Client: The target is the Restriction system protein Mrr-like N-terminal domain-containing protein from Rhodobacterales.

Target sequence: MIYREDQIRIEALIELSNSKSGTLTTTQLIELLEDRLAPNGKDAKIVDGRSDTYFSQKVRNLVSHRDQGLGLANQGLAIYNSEDESWTITEKGRNSIST

Starting antibody Fv, numbered sequentially along each chain: VH: QVQLQQSGPGLVKPSGTLSLTCAVSGASIFDTDDWSWVRQSPGRGLEWIGGIYDGEVTIYSPSLKSRVTMSVDQPKNQFSLHLTSVTAADTAVYYCARNSVLGDYWGQGTLVTVSS VL: DIQLTQSPSSLSVSVGDRVTITCRASQAITYYLAWYQQKPGKAPKLLLYAVSILQSGVPSRFSGSGSGTDFTLTISSLQPEDFATYYCQHSGDVIFFGGGTKVEIK

Backbone model:
Amino acid sequence: MIYREDQIRIEALIELSNSKSGTLTTTQLIELLEDRLAPNGKDAKIVDGRSDTYFSQKVRNLVSHRDQGLGLANQGLAIYNSEDESWTITEKGRNSIST
Amino acid sequence: QVQLQQSGPGLVKPSGTLSLTCAVSGASIFDTDDWSWVRQSPGRGLEWIGGIYDGEVTIYSPSLKSRVTMSVDQPKNQFSLHLTSVTAADTAVYYCARNSVLGDYWGQGTLVTVSS
Amino acid sequence: DIQLTQSPSSLSVSVGDRVTITCRASQAITYYLAWYQQKPGKAPKLLLYAVSILQSGVPSRFSGSGSGTDFTLTISSLQPEDFATYYCQHSGDVIFFGGGTKVEIK
């Protein structure tokens, strides 16, 4: 399966909610998502001229797209700290994925 | 800032080919973003036509895939829709979009009428 | 192969009513299910995604629930601006829309 950014955004929010602290670095988030979602095919290939896979690059795209459209920060679901490259889920984010 | 500008004829003859182009500025279509075409007719509501994922992967709606192709023009940073063998049932407003229909960025919409 | 059947196809309701719209999938689907609102002459507006996540700026009177084959959009107390057509959407390998539910003033 090829994961789209909108799907990866939902899965990232789930990982943040499941984490003990509610905070994950982008690298930790990538590792958890790769472990749970087990991306394959094109998603597992390295992007030309980069060290990331297509999948991990799309997880990093959540950072660059955070303040527009459905971006996690724009929606008030999580806050990105650029100094330590981490995401922290908000109370709104936790509540949005609870039943 | 990302902007999507649609172009293409608004009138197509029956049995002809509907062709639309979406020009993207503020982002490259060969990034790991998703690009798509969606249409809407008064009688049938919303219908996803197909998508380009990761700059090259194309997936089409099962109901249209025998008549639809999408293509990328990398030098122009554009992607296009081609729908063959059109009938009056293909009359609709056509949209290009980033991130499918999840409300990120949309083209302005093009009414395409299939008529003699 | 997946079809989404919305019911009812239309409703006549009054301001203040509780509105429930259902979306039934032809087979079990994942939680990549969204709800859209559309008014005449406008592009669709996303209300909820992942079954129950409200888009920013969407009033809390909108809620979503469901799993498997049965999903529901609820408007707890209808407001005048809520008269519109509502669509469910599943985003798997391909994207499917429901046929729509038109909510009209009584």
């Amino acid at each position: 399966m090829i994961y789209r950014e909108d799907q990866i955004r939902i899965e990232a929010l789930i990982e943040l909610s499941n984490s003990k602290s509610g905070t994950l670095t982008t690298t930790q988030l990538i590792e958890l998502l790769e472990d749970r979602l087990a991306p394959n095919g094109k998603d597992a290939k390295i992007v030309d001229g980069r060290s990331d896979t297509y999948f991990s690059q799309k997880v990093r795209n959540l950072v660059s797209h955070r303040d527009q459209g459905l971006g996690l920060a724009n929606q008030g679901l999580a806050i990105y700290n650029s100094e330590d490259e981490s995401w922290t889920i908000t109370e709104k984010g936790r509540n949005s994925i609870s039943t | 800032q990302v902007q999507l500008q649609q172009s293409g004829p608004g009138l197509v003859k029956p049995s002809g080919t509907l062709s639309l182009t979406c020009a993207v500025s503020g982002a490259s279509i060969f990034d790991t973003d998703d690009w798509s075409w969606v249409r809407q007719s008064p009688g049938r509501g919303l219908e996803w036509i197909g998508g380009i994922y990761d700059g090259e992967v194309t997936i089409y709606s099962p109901s249209l895939k025998s008549r639809v192709t999408m293509s990328v023009d990398q030098p122009k940073n554009q992607f296009s829709l081609h729908l063959t063998s059109v009938t009056a049932a293909d009359t609709a407003v056509y949209y290009c979009a980033r991130n499918s229909v999840l409300g990120d960025y949309w083209g302005q919409g093009t009414l395409v009428t299939v008529s003699s | 192969d997946i079809q989404l059947t919305q019911s009812p196809s239309s409703l006549s309701v009054s301001v203040g009513d509780r509105v429930t719209i259902t979306c039934r999938a032809s087979q079990a689907i994942t939680y990549y299910l969204a709800w859209y609102q559309q008014k005449p002459g406008k592009a669709p507006k996303l209300l909820l995604y992942a079954v129950s996540i409200l888009q920013s700026g969407v009033p809390s009177r909108f809620s979503g629930s469901g799993s498997g084959t049965d999903f529901t959009l609820t408007i707890s107390s209808l407001q005048p601006e809520d008269f519109a057509t509502y669509y469910c959407q599943h985003s798997g390998d391909v994207i499917f829309f429901g046929g729509g539910t038109k909510v009209e003033i009584k």

Consultant: Every structure and binding outcome discussed here is a computational prediction, not a measurement.

Client: How does VH G55→P / VL Q55→A affect affinity for the target?

Consultant: Predicted affinity increases, so this variant becomes the parent, the best design so far and the basis for further replacements. VH position 55 has no stable target contact as glycine or proline. VL Q55 grazes target L70 and Q75, and alanine grazes only the latter. These contacts don't explain the gain, and neither replacement can be credited alone.

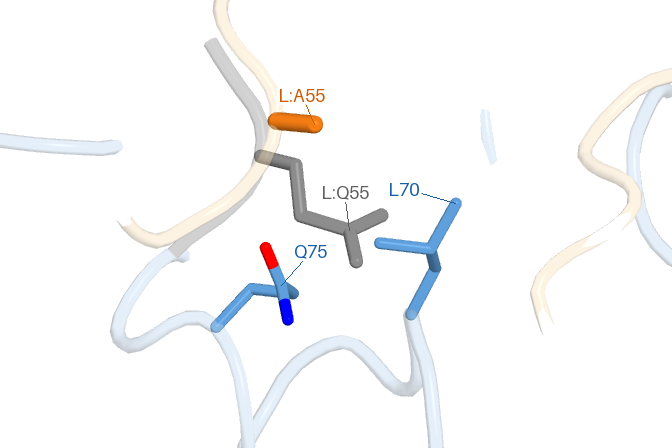
VL Q55→A, with the old side chain in gray, the new one in orange, and target L70 and Q75 in blue. Only one of the repeated predictions is pictured each time, with dashes for its possible hydrogen bonds; the text counts only contacts that most of the models share.

Client: Does the VL Y32→T variant retain less affinity than the parent?

Consultant: Yes, it is predicted to retain far less. This CDR-L1 tyrosine lies against Q7, I10 and E11 on a target helix and hydrogen-bonds to E11. Threonine makes no lasting contact, probably because it is too short to reach. VL Y31 also loses target I14, and VL I53 loses target I97.

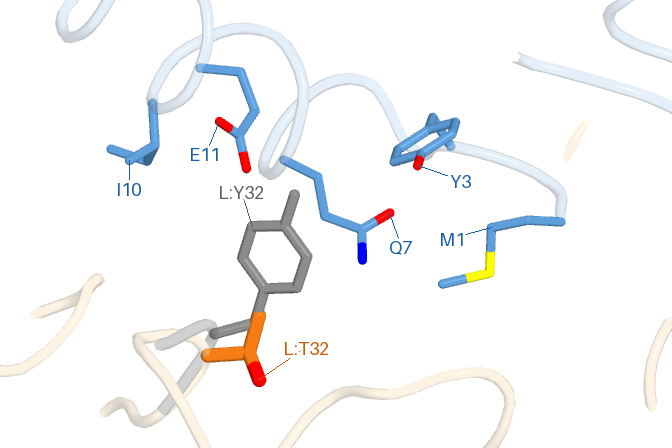
VL Y32→T beside target Q7, I10 and E11.

Client: Does VL Y32→Q / VL I53→L give better affinity than the parent has?

Consultant: No, modelled affinity is poorer. Glutamine only brushes target R4 and Q7, giving up the tyrosine's packing and its bond to target E11. In CDR-L2, leucine keeps target S96 and trades I97 for L77. Losing the ring is a plausible cause, but the two effects aren't separated.

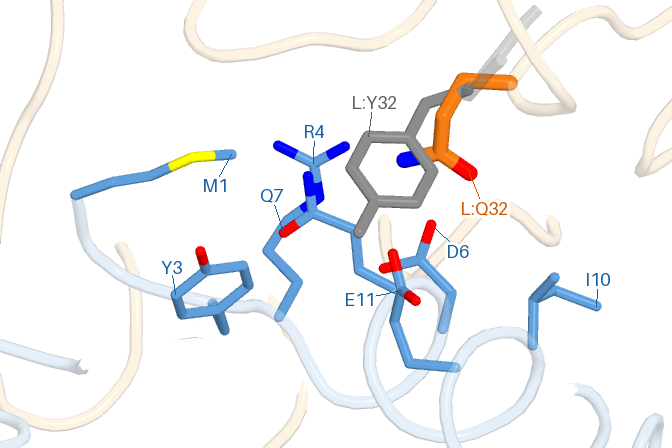
VL Y32→Q with target R4, Q7, I10 and E11.

Client: In which direction does VH D31→Y / VL Y32→I / VL Y49→S / VL D93→Q shift affinity?

Consultant: Downward; affinity is expected to drop. VL I32 touches target D6 and Q7 but lacks the bond to E11. Framework residue VL Y49 rests against target I10 and L70, whereas serine scarcely reaches L70. VL Q93 gains contact with target M1 and I2, including a hydrogen bond to the I2 backbone, while VH Y31 loses the aspartate's faint contact with target H65. The binder also shifts on the target, further obscuring each replacement's part.

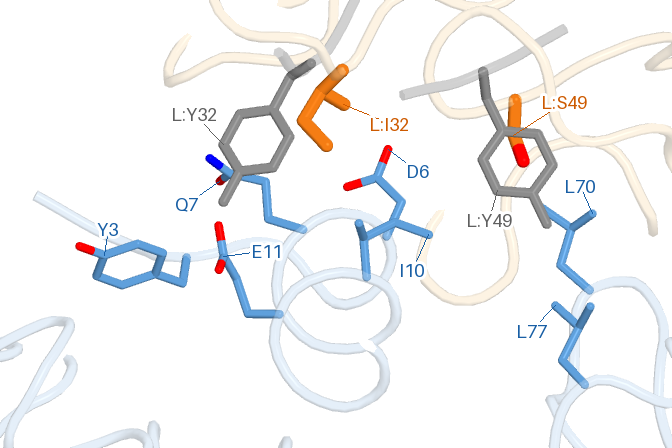
VL Y32→I / VL Y49→S with target D6, Q7, I10, E11 and L70.

Client: Which word fits binding by VL Y49→G / VL D93→N: stronger or weaker?

Consultant: Weaker, by a wide predicted margin. Glycine gives up the tyrosine's contacts with target I10 and L70. In CDR-L3, asparagine keeps the backbone hydrogen bond to target R4, touches M1 and bonds to the I2 backbone. Elsewhere, VL Y31 and VL Y32 lose packing against target E11. I infer that uncovering a hydrophobic patch costs more than the new contacts return.

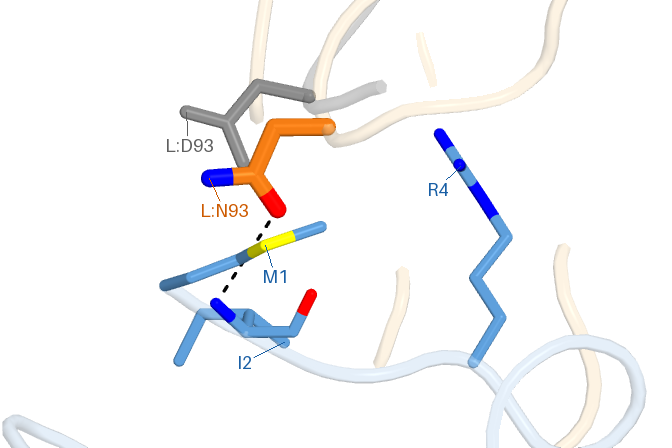
VL D93→N next to target M1, I2 and R4.

Client: In your view, does VL I53→M push affinity up or down?

Consultant: Down, according to the prediction. Both side chains sit against target S96 and I97, so the contacts offer no explanation. Flexible methionine may pay more to settle into place than branched isoleucine does.

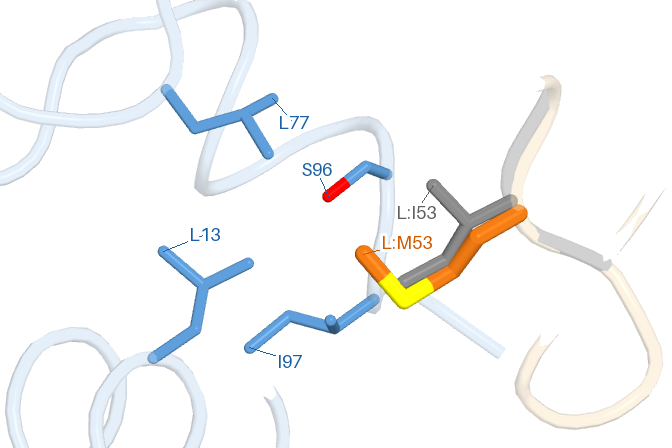
VL I53→M among target L13, L77, S96 and I97.

Client: Evaluate the effect of VL G92→T on affinity.

Consultant: Computed affinity increases, and this variant is the new parent. The CDR-L3 glycine offers only a backbone hydrogen bond to target R4. Threonine leans against target M1 and bonds through its backbone to Q7. Farther away, the backbones of VH S100 and VH V101 gain bonds to target R9, and VL S56 bonds to the backbone of target G69, although some packing against target D6 and I97 goes. Threonine may help by adding surface and restraining a flexible loop.

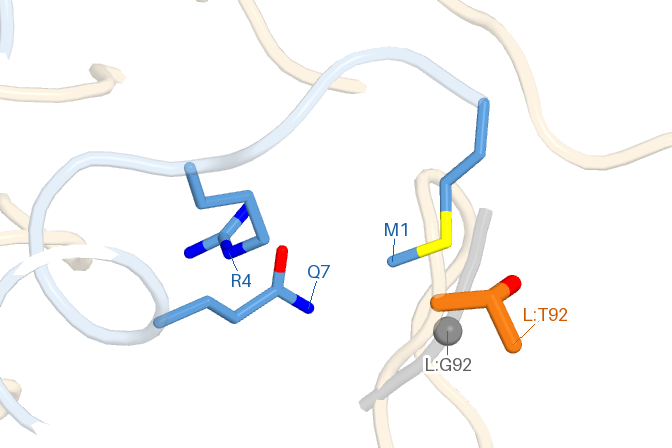
VL G92→T with target M1, R4 and Q7.

Client: Does VH V101→P leave the binder with less affinity than the parent?

Consultant: No, predicted affinity is about the same, and the parent stays. The CDR-H3 valine touches target E5 and bonds through its backbone to R9, while proline has no persistent contact. VL S56 also loses a bond to target Q75. These interactions appear dispensable here, or else a stiffer loop offsets their loss.

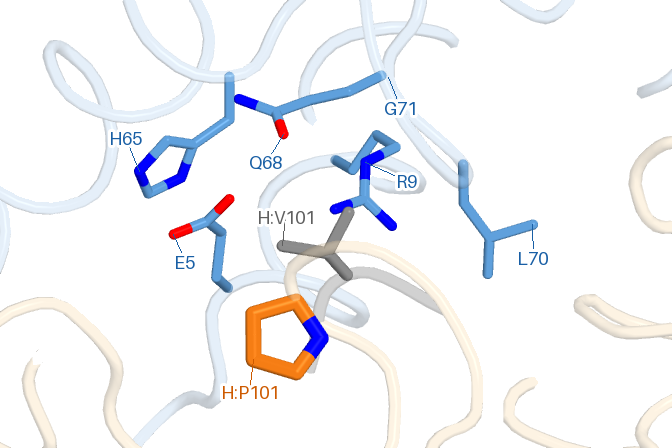
VH V101→P near target E5, R9, H65 and L70.

Client: Does VL Y32→I on its own improve on the parent's affinity?

Consultant: No, modelled affinity is far poorer. In this parent the tyrosine spans target M1, Q7, I10 and E11. Isoleucine keeps only Q7 and I10 and cannot hydrogen-bond to E11. Nearby, VL S91 loses its bond to target Q7, and VL T92 loses target M1. Hydrophobicity alone seems insufficient; the site probably favors a broad ring with a hydroxyl at its tip.

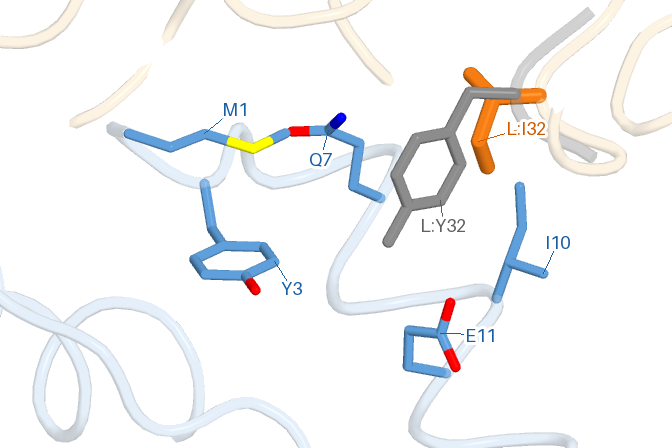
VL Y32→I facing target M1, Q7, I10 and E11.

Client: Predict which way VH Y53→I / VH V101→P / VH L102→S / VL L54→P moves affinity.

Consultant: Upward; affinity is expected to rise, and all four pass into the new parent. VH I53 stays against target I2 and R4, without the tyrosine's hydrogen bond to R4. VH P101 keeps target E5, adds H65, and exchanges the bond to R9 for a backbone-to-backbone bond with L70. VH S102 touches target Q68 as leucine does. VL P54 turns a glancing contact with target Q75 into a backbone hydrogen bond.

Elsewhere, VH D54 gains a salt bridge to target K58, though it also nears the like-charged D43, and VL Y31 lets go of target E11. The prolines may hold their loops in useful shapes, but VH V101→P alone makes no clear difference, so the gain belongs to the set.

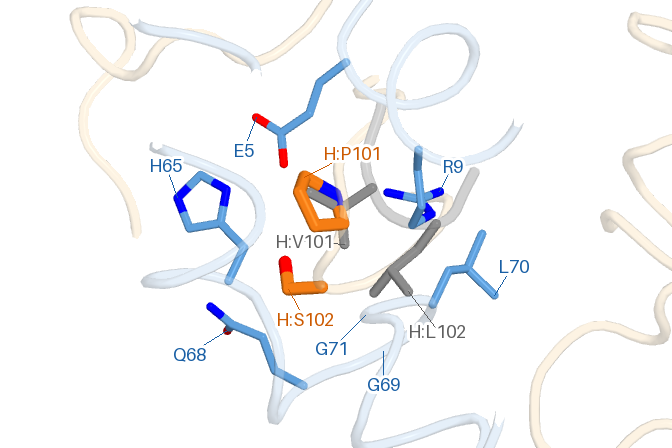
VH V101→P / VH L102→S with target E5, H65, Q68 and L70.

Client: Is binding stronger or weaker with VH D34→N / VH E56→D / VL Y32→L / VL D93→I?

Consultant: Much weaker, as modelled. VH N34 still touches target R4 but lacks the charge for the aspartate's salt bridge. VL L32 keeps only target Q7 of the tyrosine's partners. VH D56 swaps a hydrogen bond to target Y54 for a salt bridge with K42, and VL I93 trades target M1 and R4 for I2. The missing tyrosine is a likely contributor, given the cost of replacing it alone.

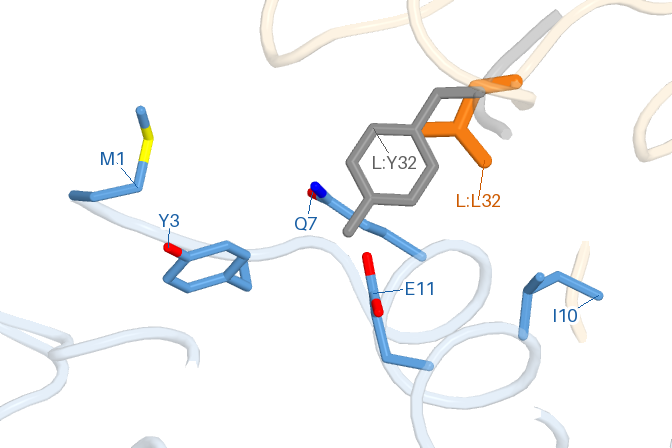
VL Y32→L alongside target M1, Q7, I10 and E11.

Client: Would you say VH D34→S / VH I53→Y sends affinity up or down?

Consultant: Down, by the computed result. The restored tyrosine meets target I2 and R4 just as isoleucine does, while serine touches R4 without a salt bridge. VH D54 also loses target K58, and VH E56 loses target Y54. Lost charge pairing could explain the decline, though the tyrosine may share responsibility.

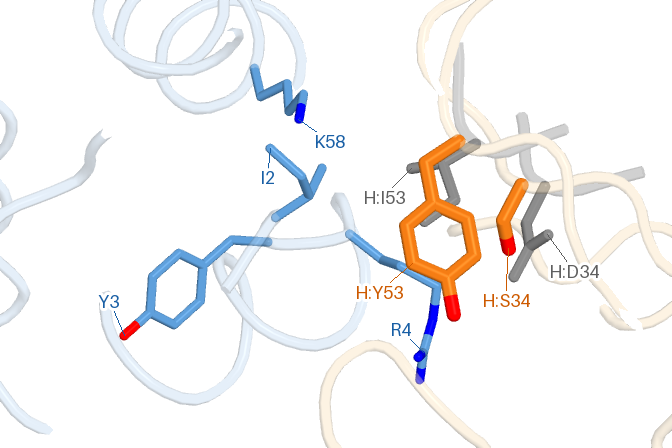
VH D34→S / VH I53→Y with target I2, R4 and K58.

Client: What effect does VH T32→I / VH I59→H / VL Y49→G / VL S91→Y have on affinity?

Consultant: Predicted affinity decreases sharply. VH I32 exchanges a hydrogen bond to target N61 for packing against Y54, Q57 and K58. VH H59 only skims target I2, where isoleucine sits snugly. VL G49 loses target L70 and a hydrogen bond to Q75. VL Y91 presses against target D6 and Q7, bonding to Q7 through its backbone where serine uses its side chain. Each variant lacking VL Y49 fares worse, which suggests that ring matters, although none isolates it.

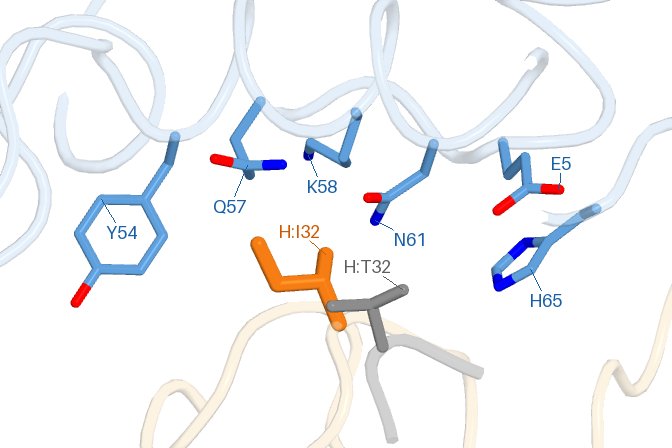
VH T32→I with target Y54, Q57, K58 and N61.

Client: Does the VL I53→A variant hold less affinity than the parent?

Consultant: Yes, far less in the prediction. Isoleucine touches target L77 and S96 in this parent, and alanine reaches only S96. VL Y49 and VL S56 also lose their hydrogen bonds to target Q75. Taken with the methionine result, this suggests a need for both hydrophobic bulk and a particular shape, which may also keep the neighbors in position.

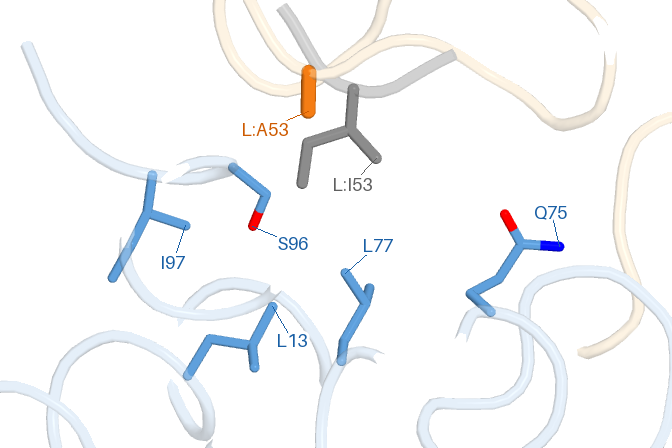
VL I53→A beside target Q75, L77 and S96.

Client: Does VH G103→E bring better affinity than the parent's?

Consultant: No, computed affinity is about equal, so the parent is kept. Glycine and glutamate alike only graze target G69. This CDR-H3 position seems to have room for a charged side chain but no partner for it.

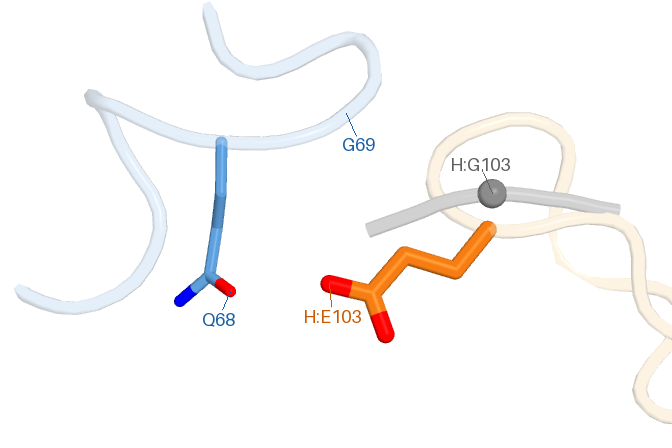
VH G103→E near target Q68 and G69.

Client: Which way do you expect VH T32→S to shift affinity?

Consultant: Neither way; it is predicted to be essentially unchanged, and the parent stands. Serine doesn't maintain the CDR-H1 threonine's hydrogen bond to target N61, and VH E56 loses its bond to target Y54. Those bonds probably contribute little, as is common when water can take their place.

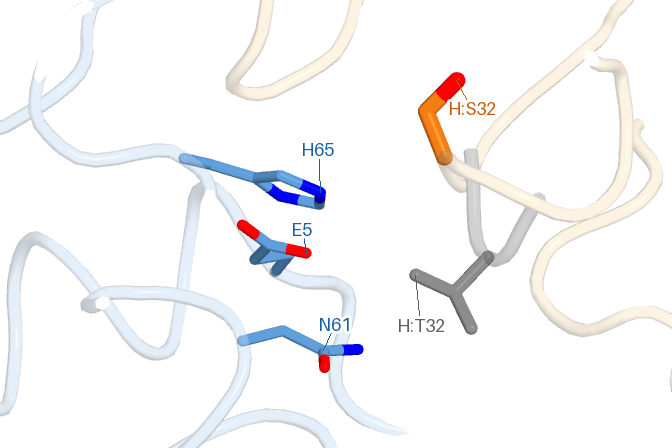
VH T32→S with target E5, N61 and H65.

Client: Pick the word for binding by VL Y32→I / VL S91→E: stronger or weaker?

Consultant: Weaker, and the modelled loss is large. Isoleucine retains only target Q7, losing M1, I10 and E11. Glutamate touches target R4 but gives up the serine's hydrogen bond to Q7 and puts a negative charge near D6. Repulsion may add to the damage, though VL Y32→I alone is already very costly in an earlier parent.

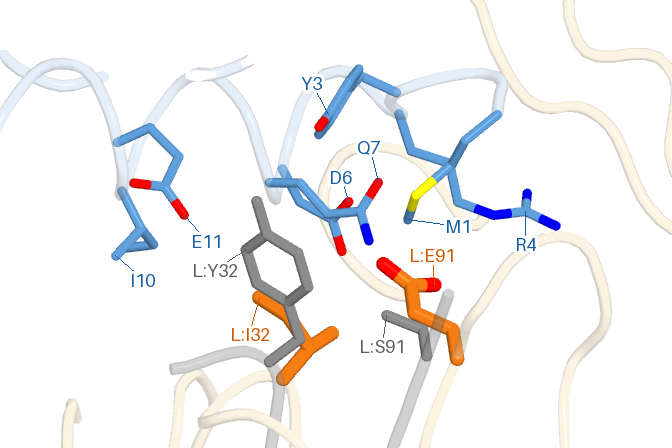
VL Y32→I / VL S91→E with target R4, D6, Q7, I10 and E11.

Client: Which design is best overall?

Consultant: The one carrying VH Y53→I / VH G55→P / VH V101→P / VH L102→S / VL L54→P / VL Q55→A / VL G92→T. It is predicted to bind far better than the starting design, and its interface is modelled with confidence.

Its sequence is: VH: QVQLQQSGPGLVKPSGTLSLTCAVSGASIFDTDDWSWVRQSPGRGLEWIGGIIDPEVTIYSPSLKSRVTMSVDQPKNQFSLHLTSVTAADTAVYYCARNSPSGDYWGQGTLVTVSS VL: DIQLTQSPSSLSVSVGDRVTITCRASQAITYYLAWYQQKPGKAPKLLLYAVSIPASGVPSRFSGSGSGTDFTLTISSLQPEDFATYYCQHSTDVIFFGGGTKVEIK

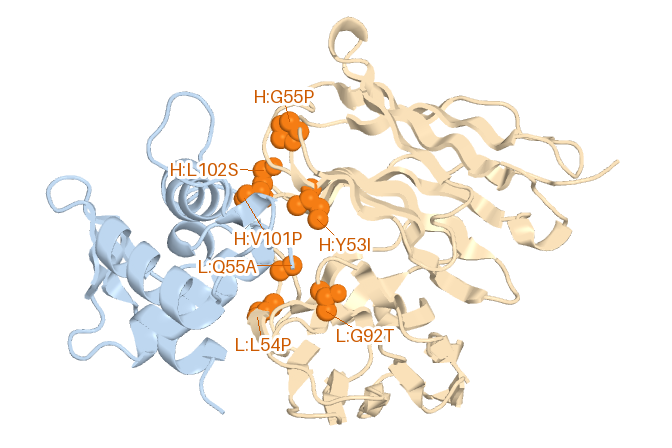
The whole final complex, with the target in pale blue, the binder in pale orange, and side chains that differ from the start as orange spheres.

Client: What does this target want from a binder?

Consultant: The predictions most clearly favor tyrosine at VL 32, covering the target helix around Q7 and I10 and bonding to E11; branched, hydrophobic isoleucine at VL 53, against target L77 and S96; and threonine over glycine at VL 92, beside target M1. Single replacements support each of these.

With less certainty, since the evidence comes from combined replacements, they favor tyrosine at VL 49 over target L70, an acidic VH 34 paired with target R4, and a small hydrogen-bonding residue at VL 91 near target Q7. VH I53, VH P101, VH S102 and VL P54 are favored as a group, as are VH P55 and VL A55 as a pair. Serine at VH 32 and glutamate at VH 103 are tolerated without benefit.

The predictions argue against removing the ring at VL 32, putting alanine or methionine at VL 53, and probably against shrinking VL 49, neutralizing VH 34 or placing an acid at VL 91. In these variants, new contacts elsewhere never make up for losing VL Y32 or VL Y49.